Client: Which surface of the target, a head-tail adaptor protein, does this 91-residue minibinder cover?

Target: MIISRLNNRITFFSLAPSVNDDGVPIENVRTDEYSCWAEIAKSTNKEFKEVTKETTDFYIRYRQNKLVDQIWKIDFDGRIYEIVQVEEDFLNHDLTKIKGVLVK

Starting binder: MKLEEYYEELRKYAEGKSPSKRERFEERLEEFKRVLKELRKQEPTKETYNIALDAFEDFYDEIVKLVGKEPTDKLLSKEMLMTVLEFISNR

This is the structural model for those sequences.
Amino acid sequence: MIISRLNNRITFFSLAPSVNDDGVPIENVRTDEYSCWAEIAKSTNKEFKEVTKETTDFYIRYRQNKLVDQIWKIDFDGRIYEIVQVEEDFLNHDLTKIKGVLVK
Amino acid sequence: MKLEEYYEELRKYAEGKSPSKRERFEERLEEFKRVLKELRKQEPTKETYNIALDAFEDFYDEIVKLVGKEPTDKLLSKEMLMTVLEFISNR
């Protein structure tokens, strides 16, 4: 059963520019877009000297009305990932594969 | 824990919220229950499980907005999801 493999909760979120009452730019505003269960698998680092650029594969259940936007970020237990690739399973409606790079 | 117990525990968190949020909570809960009841009338298949999973996630999204992430993660757990799947399979 596919759900037995999806053991981790993740949150997709977006960041938007914001300004104060005087129109001065302030910190970006986080909006949580979507949460779901995921299978998480680490990928091999691309180069020895780039240890901090860990690449992680997230597998989530495909949902036609909940497509993942590549400009979103992933929060997994406080670890923040930038999305670099989204492979939606439009043919089989099985698992969406998302490749993320740890940034925080 | 039975589904009704999960629902009652969730309701406790909603009771401290505004009247509009309490009303919204009950609407979302009844819709979720309605979906599960309909699925229980059918033979368990990959499709019925996927509909239940969709309904669970839609419910999660609404409850997070109403009572916050921490209570929602505590109660709308993987364990509750397994209880949902057992319920719709007539177990």

Consultant: A patch where the target's Ile3 and Trp37 offer nonpolar surface, flanked by its positively charged Arg9, Arg61, Arg63 and Lys66. The binder meets it mainly with its third and fifth helices. All the structures and binding changes here are predictions, with nothing measured. Each mutant is compared with the baseline, the best design up to that point.

Client: Binder Lys78 hydrogen-bonds to the target's Asn7 and the backbone of Ile3 and Leu6, and lies against Ile3 and Trp37. How does glutamine in its place compare?

Consultant: Behind the baseline on predicted binding. Glutamine only grazes that pocket, probably because it is shorter and lacks the charged tip that suits backbone carbonyls.

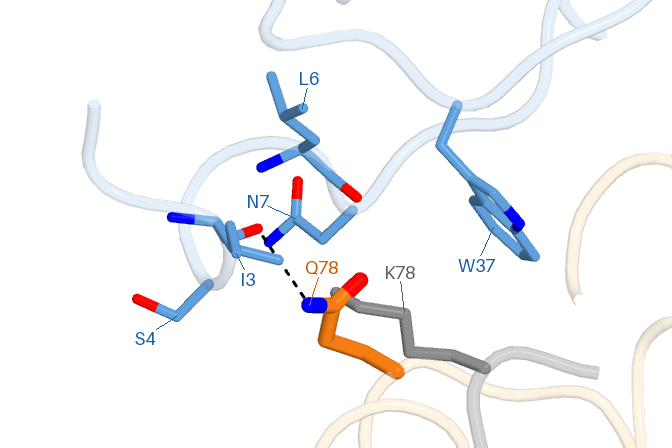
Glutamine in place of Lys78 near target Ile3, Leu6 and Asn7, with the old side chain gray, the new one orange and target residues blue. Each close-up shows one of several predicted models, with close polar atoms joined by dashes; a bond that most other predictions lack is treated as absent in the text.

Client: What about tyrosine in place of Glu57, arginine in place of Lys69 and isoleucine in place of Lys78? Glu57 pairs with target Arg9 and rests on Trp37, Lys69 brushes target Thr11, and Lys78 fills its pocket.

Consultant: Predicted affinity falls sharply, and no reliable docked arrangement emerges. Removing two charged anchors together is a plausible cause.

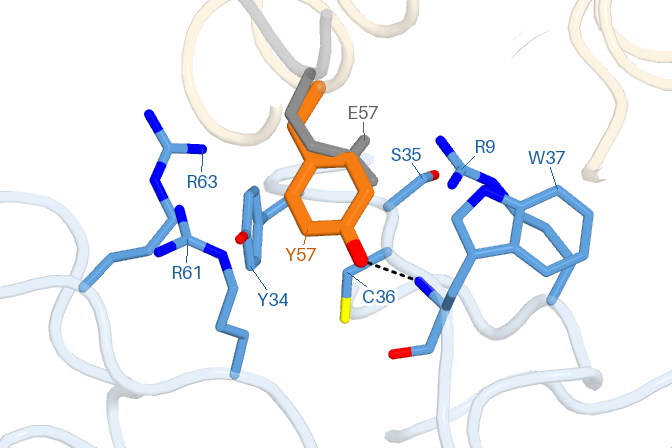
Tyrosine in place of Glu57, with target Arg9, Trp37, Arg61 and Arg63.

Client: Is proline in place of that same hydrogen-bonding Lys78 a gain or a loss?

Consultant: A predicted loss. Proline sits against target Asn7 and Trp37, but that apparently doesn't repay the lost hydrogen bonds in this setting.

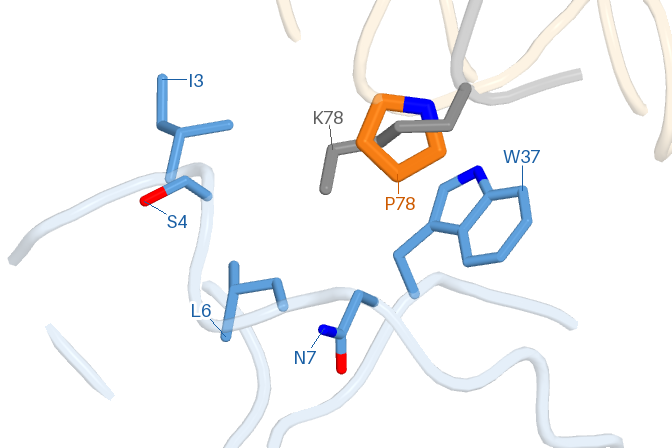
Proline in place of Lys78, beside target Asn7 and Trp37.

Client: Is it worth pursuing valine in place of Glu57, glutamine in place of Asp58 and isoleucine in place of Ser77? The acids pair with target Arg9 and Arg63 respectively, and the serine skims Trp37.

Consultant: No, it is expected to bind far worse, and its placement is uncertain. Withdrawing two negative charges from an arginine-rich surface may be responsible.

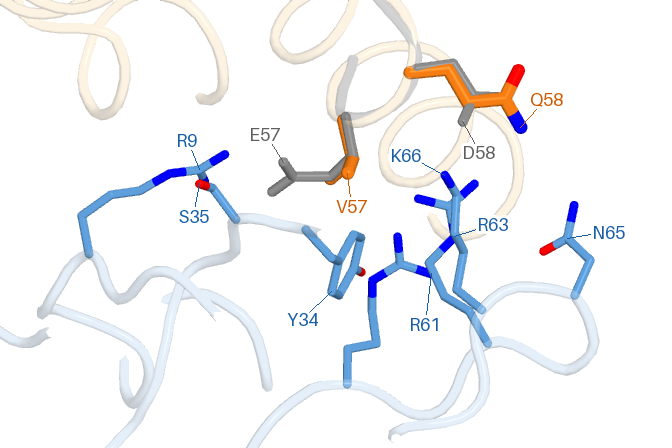
Valine in place of Glu57 and glutamine in place of Asp58, overlaid on the baseline's pose near target Arg9, Arg61 and Arg63.

Client: Binder Phe56 makes only glancing contact with target Trp37. Could aspartate in its place cost some grip?

Consultant: No, the modelled grip tightens greatly, and this becomes the baseline. Asp56 forms a salt bridge with target Arg9 and a hydrogen bond to Trp37. Binder Glu57 leaves Arg9 for the target's Arg61 and Arg63. The gain likely comes from replacing an underused ring with an acid, letting the two neighbours serve three arginines.

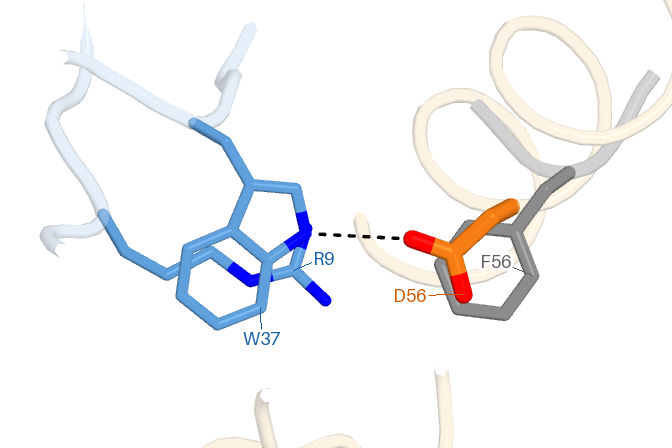
Aspartate in place of Phe56, with target Arg9 and Trp37.

Client: Does the interface suffer with leucine in place of Asp56, methionine in place of Val64 and asparagine in place of Asp73? Besides Asp56's new bonds, there is only Asp73's faint contact with target Arg9; Val64 has no lasting partner.

Consultant: Yes, predicted binding suffers badly. Leu56 and Met64 hold nothing steadily, and Asn73 stays peripheral. Binder Glu57 returns to Arg9, abandoning the other two arginines, so losing Asp56 is the main suspect.

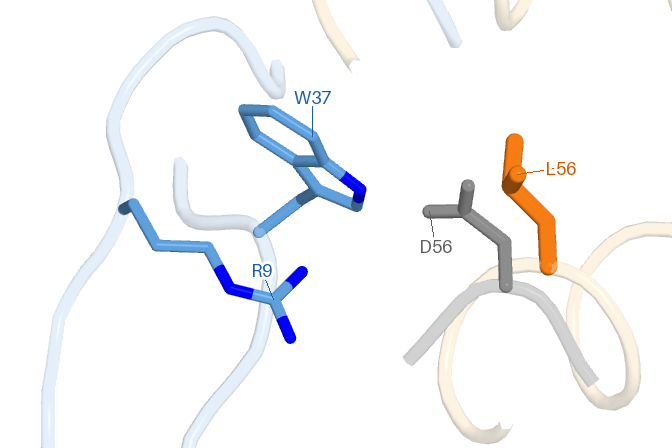
Leucine in place of Asp56, with target Arg9 and Trp37.

Client: How do leucine in place of Tyr60, asparagine in place of Asp61 and arginine in place of Lys78 stack up? Tyr60 rests on target Arg9 and Ser35. Asp61 contacts target Tyr34 and hydrogen-bonds to Ser35, and Lys78 occupies its pocket.

Consultant: Far behind the baseline in the predictions. Leu60 reaches target Arg9 and Trp37, Asn61 keeps the backbone bond to Ser35 but drops the other, and Arg78 hardly engages. Binder Asp56 also loses Arg9, suggesting that its salt bridge depends on the surroundings.

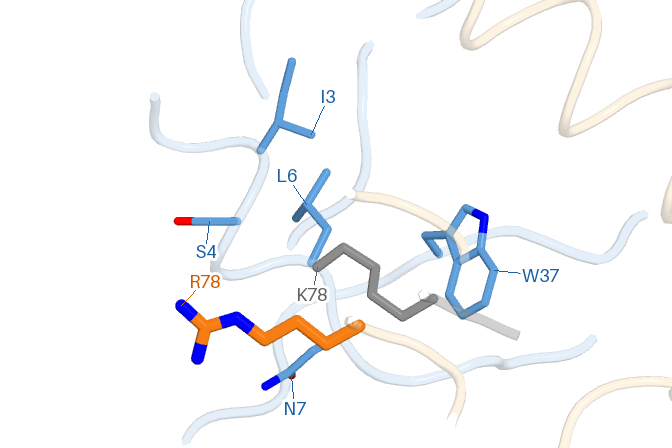
Arginine in place of Lys78, near target Ile3, Ser4 and Asn7.

Client: What happens to affinity with glutamine in place of Leu53, valine in place of Asp61 and valine in place of Leu81? Both leucines cover target Ile3, with Leu53 also against Arg61 and Leu81 against Trp37. Asp61 bonds to target Ser35.

Consultant: It is computed to drop steeply, with no dependable bound structure. Thinning the nonpolar cover while removing a hydrogen-bonding group could explain that.

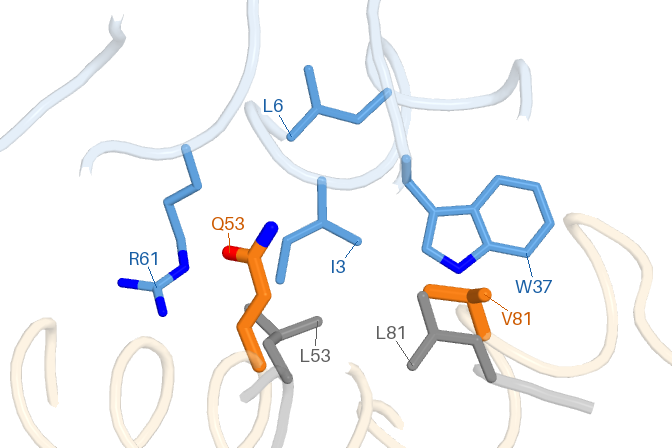
Glutamine in place of Leu53 and valine in place of Leu81, around target Ile3, Trp37 and Arg61.

Client: Binder Glu23, on the second helix, has no regular target contact. Is arginine in its place a gain or a loss?

Consultant: Seemingly a wash in the predictions, so the baseline stays. Arginine finds no partner either, and the position is probably too remote to matter.

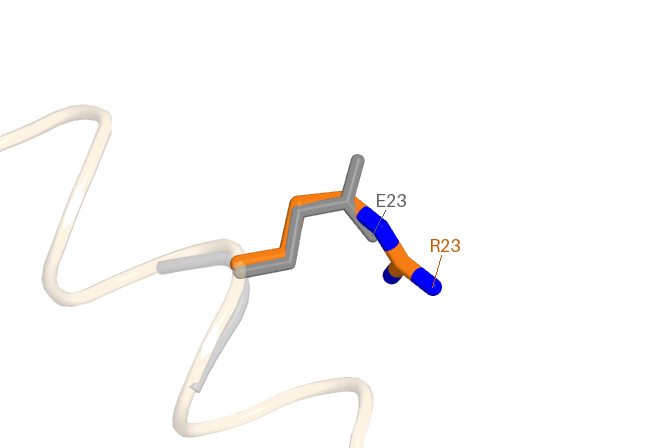
Arginine in place of Glu23, with no target residue near enough to draw.

Client: Is there promise in aspartate in place of Glu57, tyrosine in place of Asp61 and alanine in place of Leu81? Glu57 now contacts target Cys36, Arg61 and Arg63, Asp61 holds Ser35, and Leu81 covers Ile3 and Trp37.

Consultant: No, binding is predicted to be much weaker, with no trustworthy pose. Shorter reach at 57, crowding at 61 and a gap at 81 could each contribute.

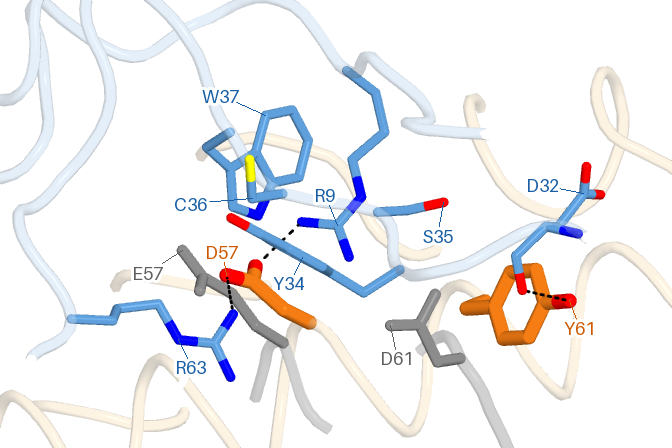
Aspartate in place of Glu57 and tyrosine in place of Asp61, near target Tyr34, Ser35 and Arg63.

Client: Could isoleucine in place of Leu53, serine in place of Asp56 and leucine in place of Tyr60 cost grip? The originals meet the target at Ile3 and Arg61, at Arg9 and Trp37, and at Arg9 and Ser35, respectively.

Consultant: Yes, the modelled grip loosens greatly and the binder shifts. Ile53 keeps its partners, but Ser56 and Leu60 merely lean on target Trp37, and binder Glu57 loses both salt bridges. The charge network appears to unravel again.

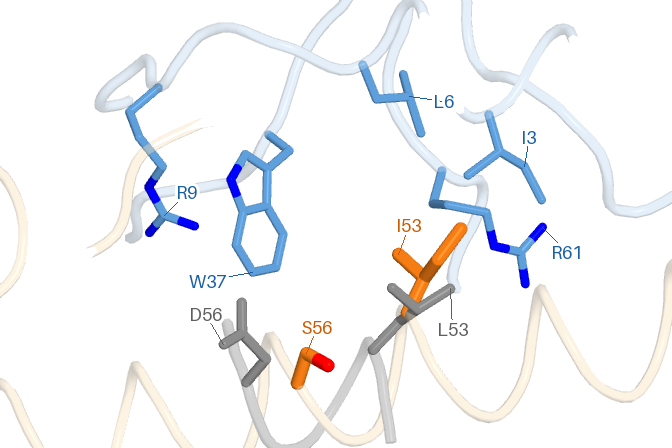
Isoleucine in place of Leu53 and serine in place of Asp56, with target Ile3, Arg9, Trp37 and Arg61.

Client: Do glycine in place of Tyr60, asparagine in place of Asp61 and arginine in place of Lys78 damage the interface? Those are again the residues at target Arg9, Ser35 and the Asn7 pocket.

Consultant: Yes, heavily, by prediction. Asn61 retains its bond to the Ser35 backbone, and this time Arg78 hydrogen-bonds to the target backbone at Ile3, Ser4 and Leu6. But Gly60 contacts nothing, and binder Asp56 loses both partners. Perhaps the tyrosine ring helps position Arg9.

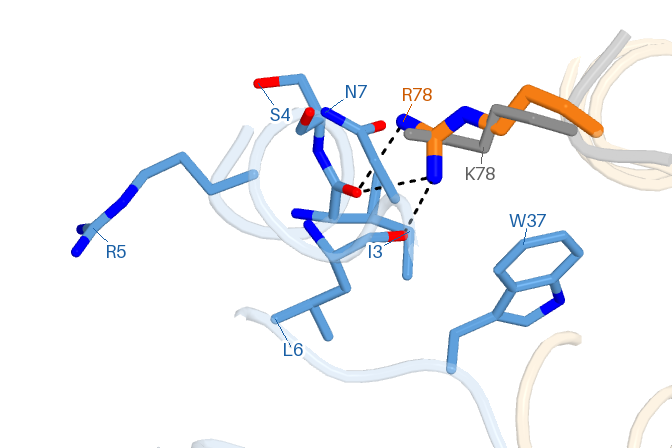
Arginine in place of Lys78, beside target Ile3, Ser4 and Leu6.

Client: How do methionine in place of Leu76, proline in place of Lys78 and methionine in place of Leu81 compare? Leu76's backbone bonds to target Arg9, Lys78 bonds within its pocket, and Leu81 covers Ile3 and Trp37.

Consultant: Ahead on predicted binding, so all three enter the baseline. Both methionines preserve the old contacts, and Pro78 rests on target Asn7 and Trp37. Binder Asn50 gains a backbone hydrogen bond with target Arg61, and Glu57 one with Trp37's backbone. Proline alone hurt the starting design, so context seems to matter. Flexible methionines may accommodate it, but no single mutation can take the credit.

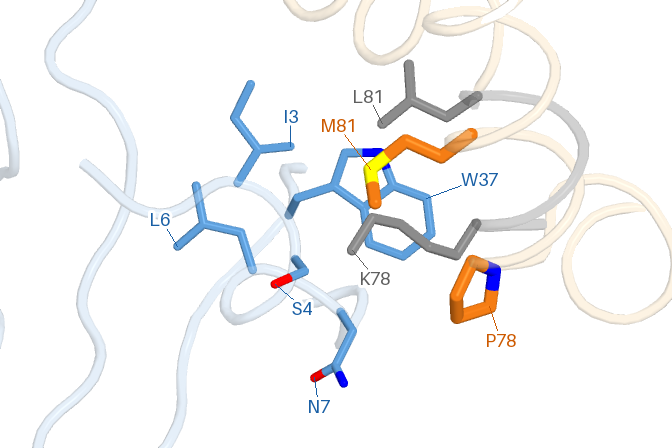
Proline in place of Lys78 and methionine in place of Leu81, with target Ile3, Asn7 and Trp37.

Client: What do glycine in place of Tyr60, asparagine in place of Asp61 and aspartate in place of Glu86 do to affinity? The first two sit at target Arg9, Tyr34 and Ser35, while Glu86 has no stable contact.

Consultant: They are expected to reduce it. Gly60 and Asp86 go unpartnered, and Asn61 keeps Tyr34 and the Ser35 backbone. Binder Asp73 picks up Arg9, but Asp56 loses it, again consistent with a supporting role for Tyr60.

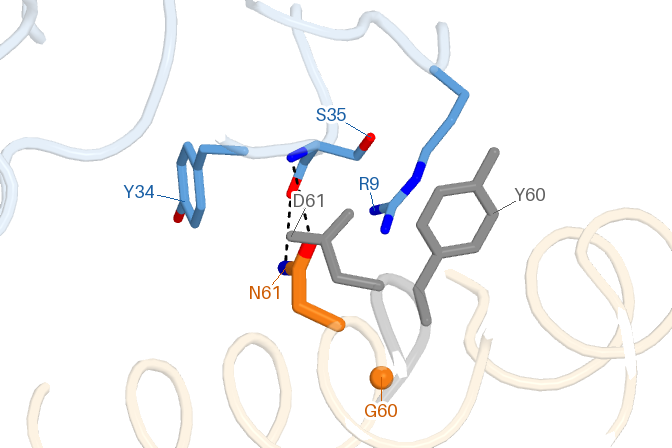
Asparagine in place of Asp61 and glycine in place of Tyr60, with target Arg9, Tyr34 and Ser35.

Client: Gain or loss for methionine in place of Asn50, methionine in place of Asp56 and alanine in place of Glu57? Asn50 bonds to target Arg61, and the acids engage all three arginines and Trp37.

Consultant: A large predicted loss, without a convincing docked structure. Nonpolar side chains presumably leave those arginines short of partners.

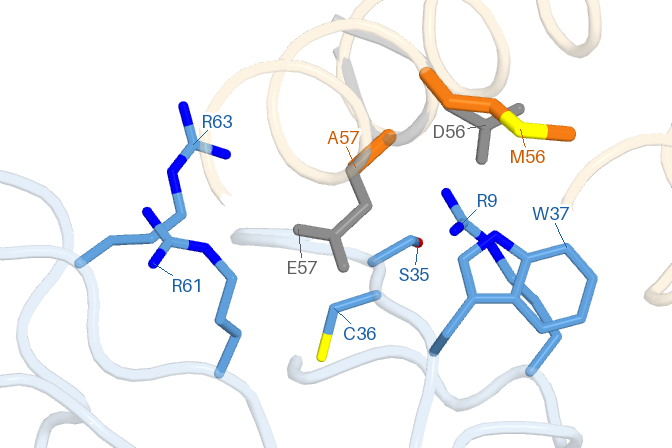
Alanine in place of Glu57 and methionine in place of Asp56, near target Arg9, Trp37, Arg61 and Arg63.

Client: Binder Asp73 only skirts target Arg9. Is asparagine in its place worth pursuing?

Consultant: Not for binding, which is predicted to stay about level, so it isn't kept. Asparagine is equally peripheral, and new contacts from binder Lys69 bring no evident benefit. This also points away from Asn73 as the cause of the earlier loss alongside Leu56.

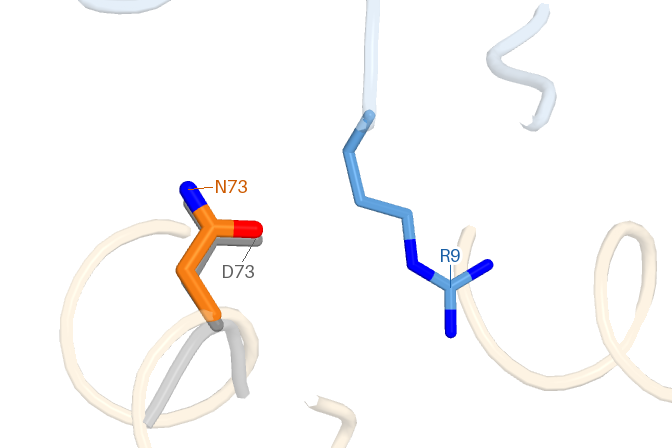
Asparagine in place of Asp73, near target Arg9.

Client: Could alanine in place of Asp54, glutamate in place of Asp56 and phenylalanine in place of Asp58 cost grip? Asp54 pairs with target Arg61 and Arg63, Asp56 with Arg9 and Trp37, and Asp58 with Arg63.

Consultant: Yes, the computed grip slackens greatly. Glu56 preserves its bonds, but Ala54 scarcely reaches Arg61 and Phe58 finds no partner. The missing salt bridges at 54 and 58 are the likelier cause.

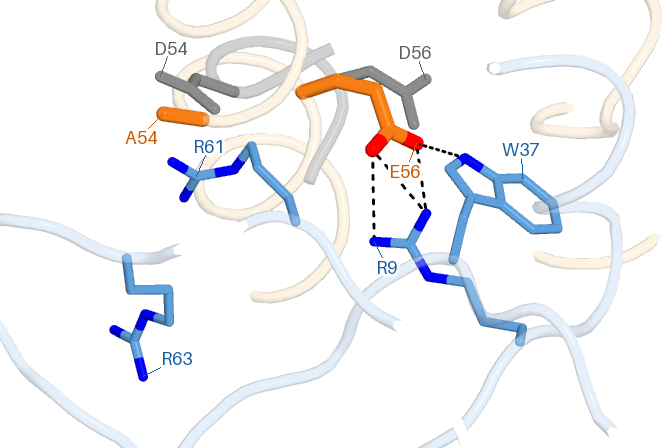
Glutamate in place of Asp56 and alanine in place of Asp54, with target Arg9, Trp37, Arg61 and Arg63.

Client: Binder Ser77, in a loop, lightly touches target Trp37. Does proline in its place damage the interface?

Consultant: Yes, predicted binding suffers severely. Proline's own contact is just as slight, yet binder Asp56 loses both Arg9 and Trp37. A second proline beside Pro78 may distort the loop leading into the fifth helix.

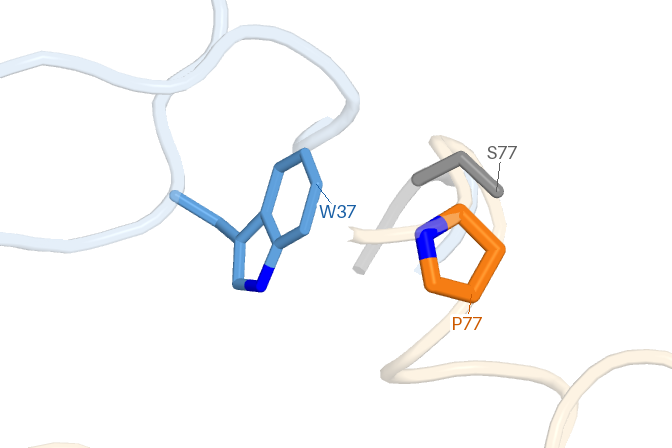
Proline in place of Ser77, beside target Trp37.

Client: Which design comes out best overall?

Consultant: The one with Asp56, Met76, Pro78 and Met81. It is predicted to bind far better than the start, with a confidently modelled interface.

Final binder: MKLEEYYEELRKYAEGKSPSKRERFEERLEEFKRVLKELRKQEPTKETYNIALDADEDFYDEIVKLVGKEPTDKLMSPEMMMTVLEFISNR

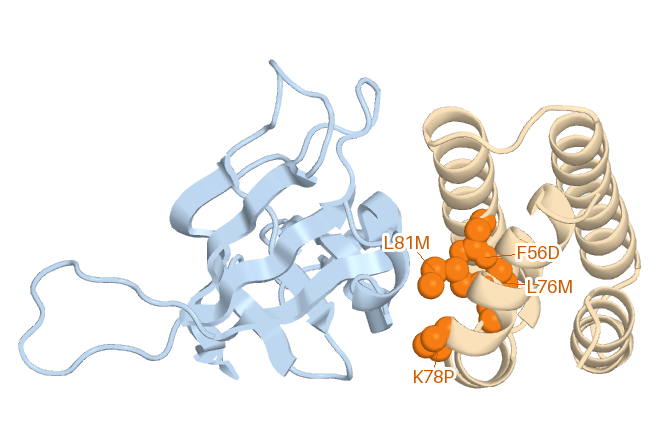
The final complex, with the target pale blue, the binder pale orange and the changed side chains as orange spheres.

Client: So what does this target want from a binder?

Consultant: The predictions favor an acidic third helix: Asp56 facing target Arg9 and Trp37, and Asp54, Glu57 and Asp58 facing the target's Arg61 and Arg63 pair. The clearest single-mutation evidence is for Asp56. They also favor keeping binder Tyr60 against target Arg9 and Asp61 bonded to Ser35, though those were only changed in combinations.

Around target Ile3 and Trp37, the preference is for nonpolar cover from binder Leu53 and Met81, with Tyr49 and Leu85 adding contacts to Ile3. At binder position 78, lysine beats glutamine or proline in the starting design, while proline works in the company of Asp56 and the two methionines. The predictions argue against stripping the central acids, shrinking Tyr60 or putting proline at 77, and show little to gain from the changes tried at binder positions 23 and 73.